The target is a Knr4/Smi1-like domain-containing protein from Actinomycetes.

Target sequence: MNEIFEDGDFYTGPPLSVDMISRAEQALGLQLPSSYVAALSEKNGGVLKRRRFPTKFATSWAVDHFEIRALLGIGGKWGIDSSSGLGSADLIAEWGYPEIGVVICDMPSGGHDAVMLDYSESGPSGEPSVAYIDEDRVPRKVAGSFEEFLSRLVPCGPPI

Starting binder sequence: GPYSFSKFDGMDKEDLLQIIILQGVSEEEAREIVSEMSLKSLQNGIRNYYEARDKLVDMGLSVAYLAEHFSMAEFLKAYLLEYGDEDDQ

In silico complex, binder last:
């Protein structure tokens, strides 16, 4: 039983390999955080069990949170480096997100908002922060690292 | 970019079923909808749902309000009724 991902194969790519990581880093021009790679070691992307992120600022979702759907993997049709229209570069181009790094989540909004690894302060070889991008496209730092971001996710309420 | 919501063009019916369920539609109703629509109609219908939702957010409605009051299931059924199944023609 995977600790962070729901059962099933939606959003899940092939088993993660060193070659897949290397190709993605080369295509993106960035070093991926070890905590992100570790999160994908048992399952390469998927729908998250915990999909709500508390905020101290208002979002398109609520006064105090936003929601995500899935953590994107590396490689394959669903991965962050995909050229199939589902990858980070395609999403940035289509939705006008800032060019600060990598889109790592699929959102229940369909694309109105985004969650990105943000390399704007660290540089491409450093440890990125995590930013939330809403309709104004101004990045808002929500975590100092991917490990922190993942640890702060909480369950959604019931869909009632 | 020149296109919004192009990602649905890369999804098959099983992927689109999961999108519908994750949008809050019961599995039973979602499977019923998917069984009645071609792949093309589902892709277009879901794209149109999110396009409409995004326009309403731009007008000031919250995503939370729309999740409660702008049903994907009702939208897709109305879409099929209005436009017919695109692959049946």
């Amino acid at each position: 039983m995977n600790e962070i991902f729901e059962d099933g194969d939606f959003y899940t790519g092939p088993p993660l390999s060193v070659d897949m990581i290397s190709r993605a880093e080369q295509a993106l021009g960035l070093q991926l955080p070890s905590s992100y790679v570790a999160a994908l070691s048992e399952k390469n992307g998927g729908v998250l069990k915990r999909r709500r992120f508390p905020t101290k600022f208002a979002t398109s979702w609520a006064v105090d949170h936003f929601e995500i759907r899935a953590l994107l993997g590396i490689g394959g049709k669903w991965g962050i480096d995909s050229s199939s229209g589902l990858g980070s570069a395609d999403l940035i181009a289509e939705w006008g997100y800032p060019e600060i790094g990598v889109v790592i989540c699929d959102m229940p909004s369909g694309g109105h908002d985004a969650v990105m690894l943000d390399y704007s302060e660290s540089g491409p070889s450093g440890e990125p922060s995590v930013a939330y991008i809403d309709e104004d496209r101004v990045p808002r730092k929500v975590a100092g690292s991917f490990e922190e971001f993942l640890s702060r996710l909480v369950p959604c309420g019931p869909p009632i | 970019g020149p296109y919004s919501f192009s990602k649905f063009d890369g999804m098959d019916k099983e992927d689109l079923l999961q999108i519908i369920i994750l949008q809050g539609v019961s599995e039973e109703e979602a499977r019923e909808i998917v069984s009645e629509m071609s792949l093309k109609s589902l892709q277009n219908g879901i794209r149109n749902y999110y396009e409409a939702r995004d326009k309403l957010v731009d007008m000031g409605l919250s995503v939370a309000y729309l999740a409660e009051h702008f049903s994907m299931a009702e939208f897709l059924k109305a879409y099929l009724l209005e436009y017919g199944d695109e692959d049946d023609q």

All structures and binding effects described here are computed, not measured.

What does G10A do in the binder's first helix?

Prediction: The modelled interaction gets stronger. Alanine keeps the backbone hydrogen bond to target K77 and sets a methyl group against target L86, which probably helps and may also steady the helix. This mutant becomes the template, the best design so far, on which further changes are made and judged.

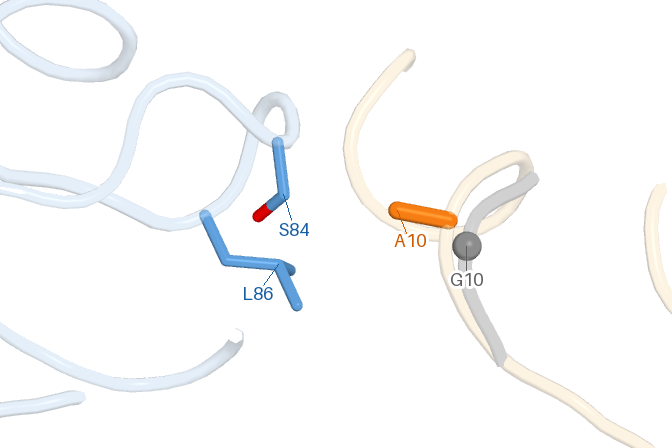
G10A near target S84 and L86, with the old side chain gray, the new one orange and target residues blue. In every panel, a dashed line is a polar contact in that particular model; the discussion ignores those that don't recur across predictions.

How does Y50R fare in helix 4?

Prediction: It is disfavored by the calculation. Arginine forms a salt bridge with target E94 and touches W95, but abandons the tyrosine's place against target S109 and G110. That packing seems to be worth more than the new charge pair, and Y50 stays.

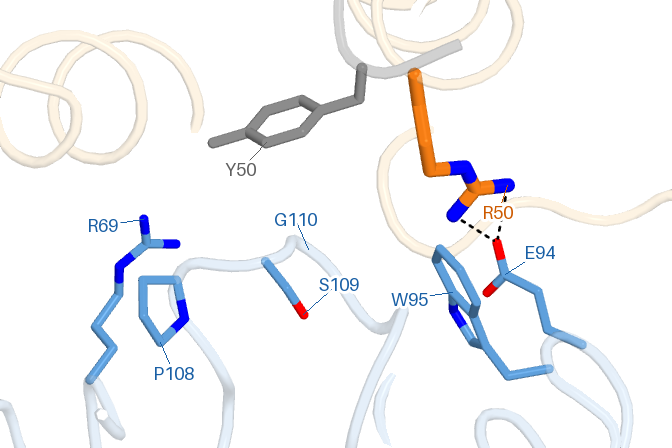
Y50R with target E94, W95, S109 and G110.

What if F5H, D15V and R53W come together?

Prediction: A large predicted loss follows. In the template, F5 rests on target W95 and G110, D15 pairs with target K77, and R53 hydrogen-bonds to the backbone of target P108. The mutant cannot be placed reliably on the target, so its contacts offer no explanation.

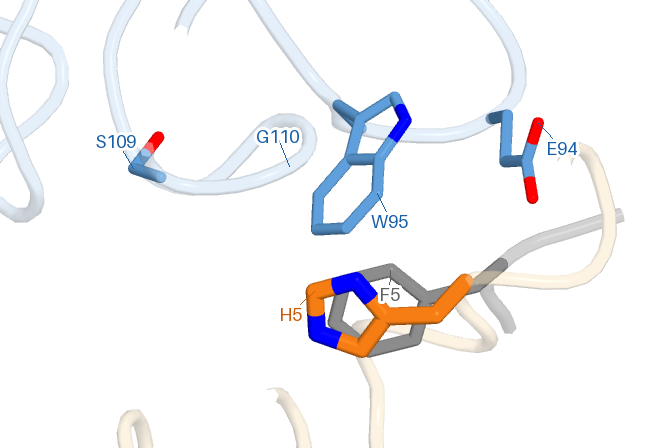
F5H beside target E94, W95 and G110.

Does D15E, in helix 2, make a difference?

Prediction: The predicted effect is neutral. The longer acid still pairs with target K77 and touches F10, while a hydrogen bond replaces packing against target W78. Either acid appears to suit this spot, and the template keeps D15.

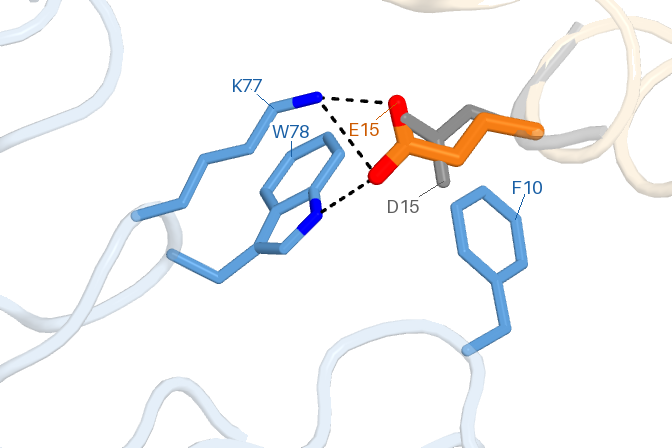
D15E among target F10, K77 and W78.

What comes of S62T, A64D and A67Q, in helix 5 and the loop before it?

Prediction: The set is favored by the calculation. Where the old residues had little or no contact, all the new ones lie against target W61, and D64 adds a backbone hydrogen bond to it. Fuller coverage of this tryptophan may explain their joint benefit. The mutant becomes the template.

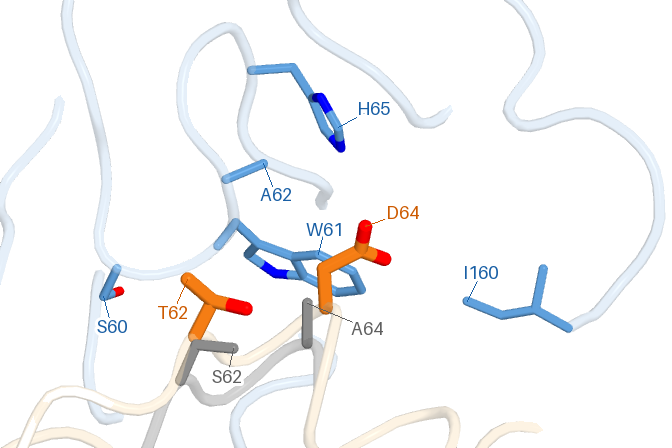
A64D and S62T around target S60, W61 and H65.

How do N48S, V63Q and L80N affect the interface?

Prediction: There is a predicted gain. Glutamine keeps valine's contacts with target S60 and W61 and adds a side-chain hydrogen bond to S60, while binder D64 now bonds to target H65. Binder positions 48 and 80 make no lasting contact, so Q63 is the likeliest contributor, though it is not tested alone. All three changes enter the template.

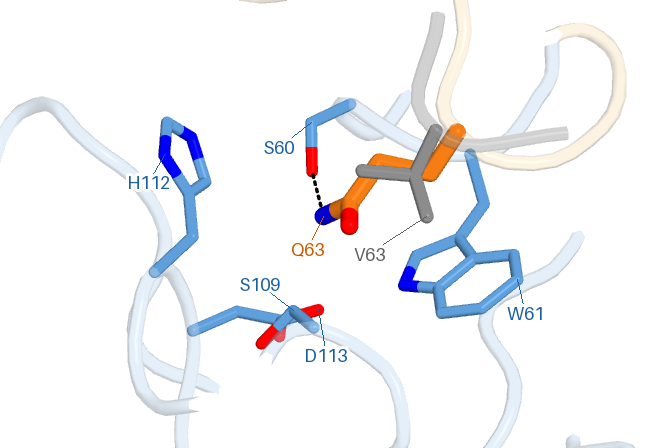
V63Q near target S60, W61 and H112.

What happens with the loop changes Y3H, L61S and T62M?

Prediction: The modelled interaction gets much weaker. H3 adds a hydrogen bond to the backbone of target E94 and M62 meets target W61, but S61 loses leucine's faint contact with target S60. Elsewhere, binder Q23 loses its bonds to target R69 and P108. Those losses may matter, but no single change can be blamed.

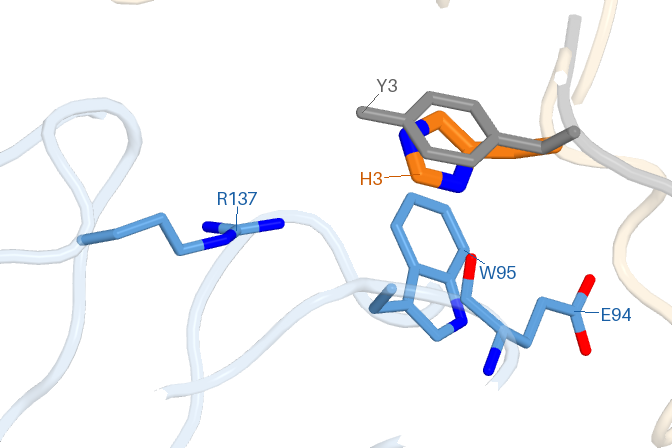
Y3H with target E94, W95 and R137.

What does S4H do in the binder's opening loop?

Prediction: The modelled interaction is about as strong as before. Serine's hydrogen bond to target E94 gives way to histidine packing against target W95, apparently an even trade. S4 stays.

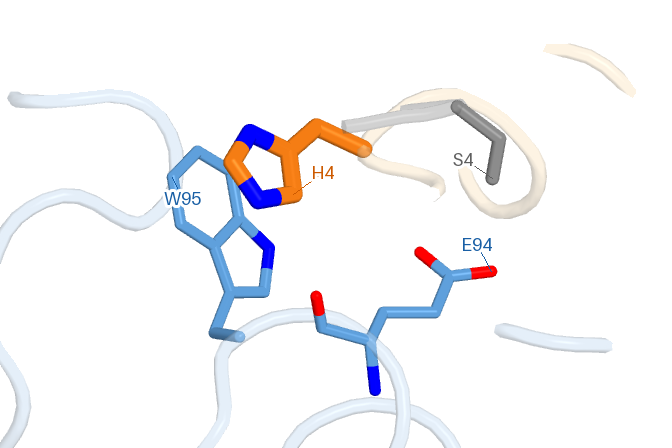
S4H beside target E94 and W95.

How does a mutant with Y3S, V57A and D58E compare?

Prediction: It is level with the template. S3 gives up tyrosine's contact with target W95, A57 still reaches target H112, and the acid at binder position 58 remains peripheral. Binder D54 now touches target W95, perhaps compensating. The changes are not kept.

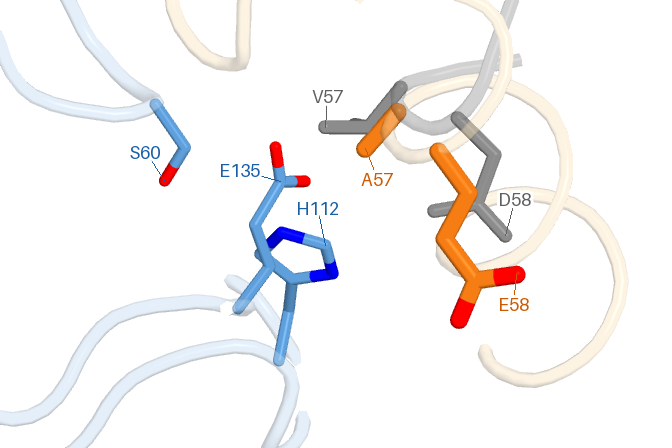
V57A and D58E near target H112 and E135.

What follows from S4F, S6I and Q63V?

Prediction: The predicted effect is strongly negative. These hydrophobic side chains cannot supply the hydrogen bonds that the serines made to target E94 and the glutamine made to target S60. I6 bonds to E94 through its backbone, but V63 loses even the backbone link to S60. The combined loss of polar contacts is a plausible cause.

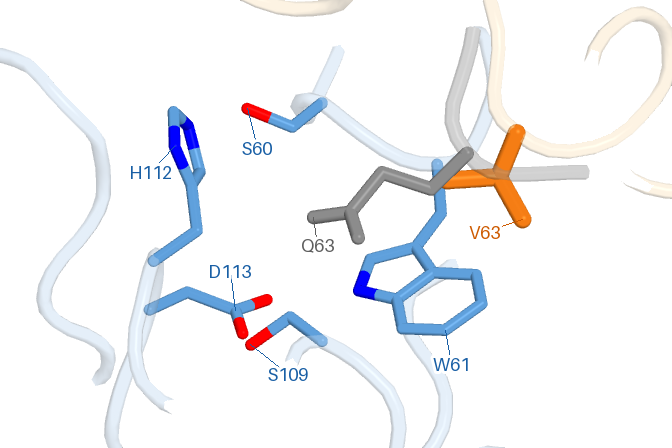
Q63V against target S60 and W61.

Does removing a hydroxyl group with Y50F matter?

Prediction: The calculation shows no real preference. Phenylalanine covers target S109 and G110 as tyrosine does. Together with Y50R, this suggests that the aromatic ring is the useful part. The template retains Y50.

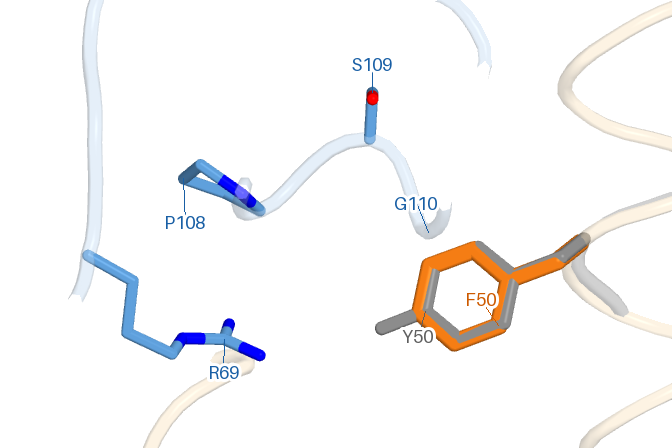
Y50F by target P108, S109 and G110.

What about S41T, D54E and Q63K?

Prediction: Predicted binding is essentially unchanged. K63 preserves the bonds to target S60, adds one to target H112 and pairs with target D134. E54 trades a hydrogen bond to H112 for packing there and on target W95, while binder position 41 stays off the interface. Gains and losses may cancel, and the template stands.

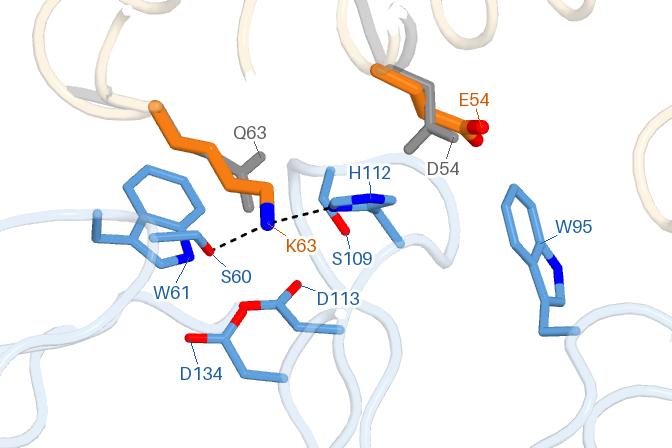
Q63K and D54E with target S60, W95, H112 and D134.

Where do S4P, R53W and T62S leave the design?

Prediction: There is neither a predicted gain nor a loss, so none is adopted. Proline gives up serine's hydrogen bond to target E94 but nestles against E94 and W95. W53 settles on target S109, which arginine only grazed, and binder position 62 remains marginal. R53W is thus tolerated in this company.

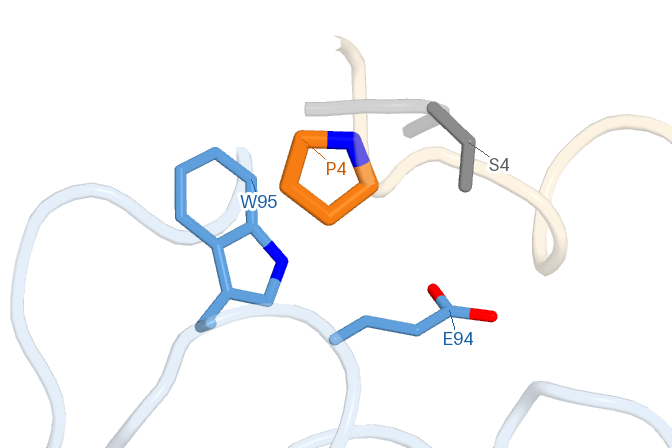
S4P next to target E94 and W95.

What is the effect of F5L, M11R and V57M?

Prediction: The modelled interaction holds steady. R11 exchanges packing on target W78 for a salt bridge with target D106, L5 loses phenylalanine's contact with target W95, and M57 touches target H112 as valine did. Binder F8 now meets W95, possibly standing in for F5. The template is unchanged.

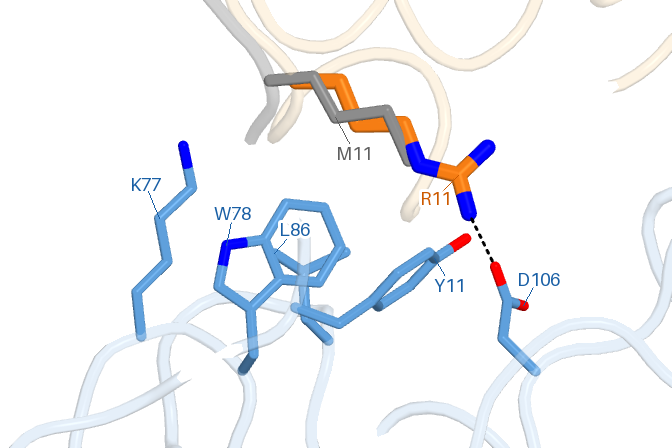
M11R among target W78, L86 and D106.

How do M11F, T62V and D64Y fare?

Prediction: The predicted effect is negative. F11 extends beyond target W78 to F10, Y11 and L86, while V62, like threonine, only skims the surface. Y64 stays on target W61 but drops the hydrogen bond to H65. That loss, or a poor fit of the bulkier rings, may outweigh the added packing.

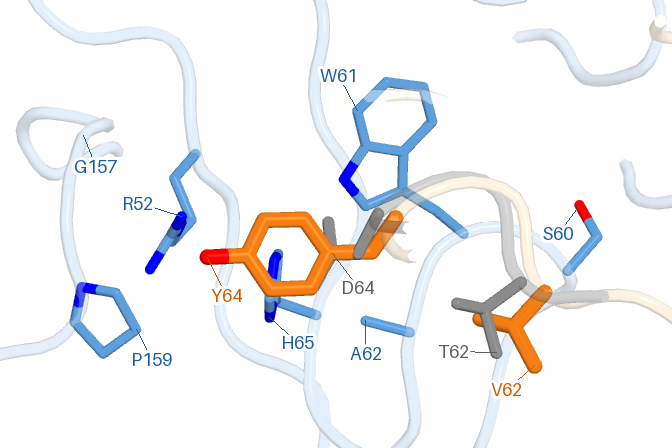
D64Y and T62V near target S60, W61 and H65.

What does a positive charge do in S4R?

Prediction: It makes little difference to the calculation. Arginine lies along target E94 and W95 without forming a salt bridge, and this packing seems to offset serine's lost hydrogen bond. S4 remains.

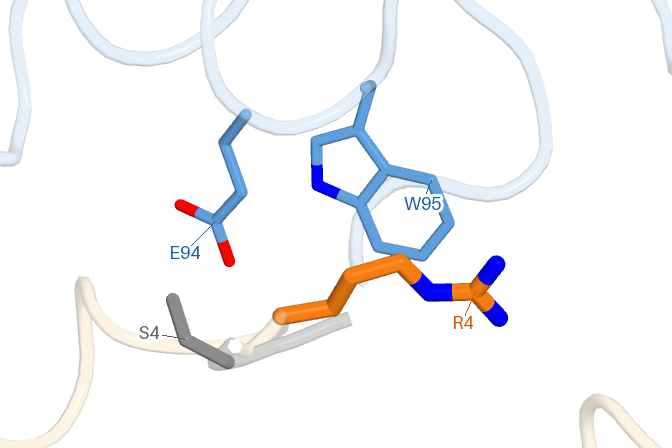
S4R alongside target E94 and W95.

What does K7F do in helix 1?

Prediction: The predicted effect is neutral. Lysine's salt bridge to target D106 and hydrogen bond to the G110 backbone disappear, but phenylalanine fits against target L86, L91 and W95. This mixed surface appears to accept either chemistry. The template keeps K7.

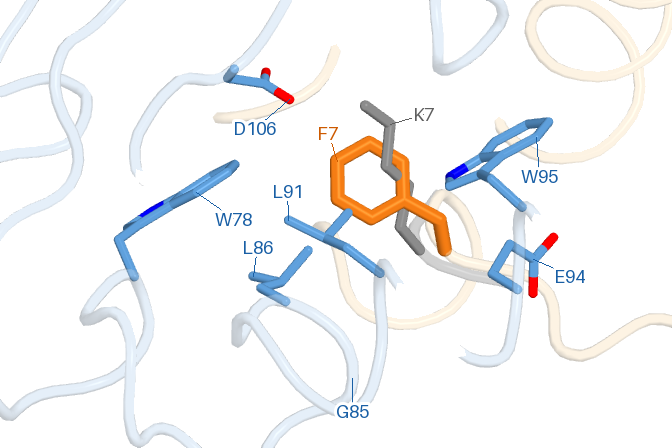
K7F with target L86, L91, W95 and D106.

What results from F5H, A10Q and D15Y?

Prediction: Modelled binding roughly matches the template's. H5 stays on target W95, and Q10 preserves alanine's contacts with target K77 and L86. Y15 loses the salt bridge to K77 but hydrogen-bonds to target W78 and the Y11 backbone, which may compensate. These changes are left out.

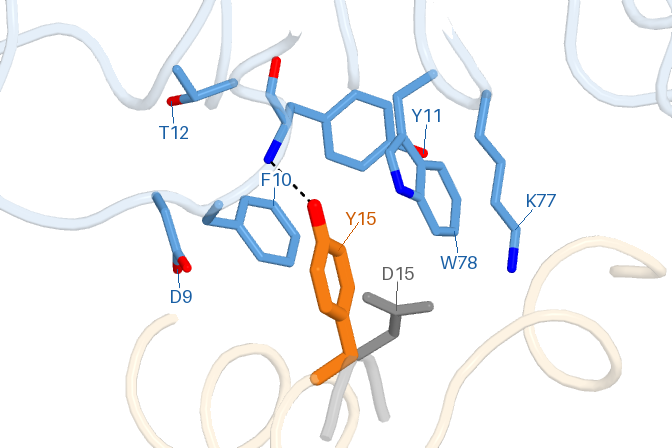
D15Y among target F10, Y11, K77 and W78.

The best design overall carries G10A, N48S, S62T, V63Q, A64D, A67Q and L80N. It shows a large predicted gain over the start, and its interface is modelled with confidence.

Final binder sequence: GPYSFSKFDAMDKEDLLQIIILQGVSEEEAREIVSEMSLKSLQNGIRSYYEARDKLVDMGLTQDYLQEHFSMAEFLKAYNLEYGDEDDQ

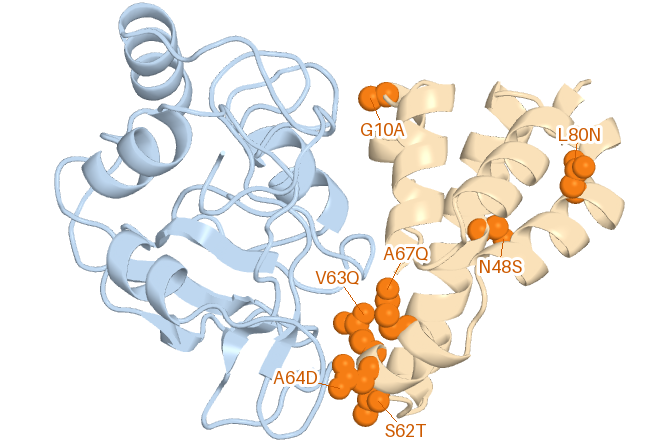
The final complex, with the target pale blue, the binder pale orange and side chains that differ from the start as orange spheres.

What does this target want from a binder?

The predictions favor close coverage of target S60 and W61 by side chains that can both pack and hydrogen-bond, as binder Q63 and D64 do. They also favor alanine over glycine at binder position 10, facing target L86, and an aromatic ring at binder position 50, over target S109 and G110.

Around these, binder Q18, I19 and L22 cover target F10, binder Q23 bonds to target R69, and binder D54 and V57 meet target H112. Binder positions 4, 7 and 15 accept varied side chains, apparently because new contacts can replace old ones.

The calculation disfavors arginine at binder position 50 and hydrophobic replacement of S4, S6 and Q63 together. The sets F5H/D15V/R53W, Y3H/L61S/T62M and M11F/T62V/D64Y are also predicted losses to avoid, although the share of each change is unresolved.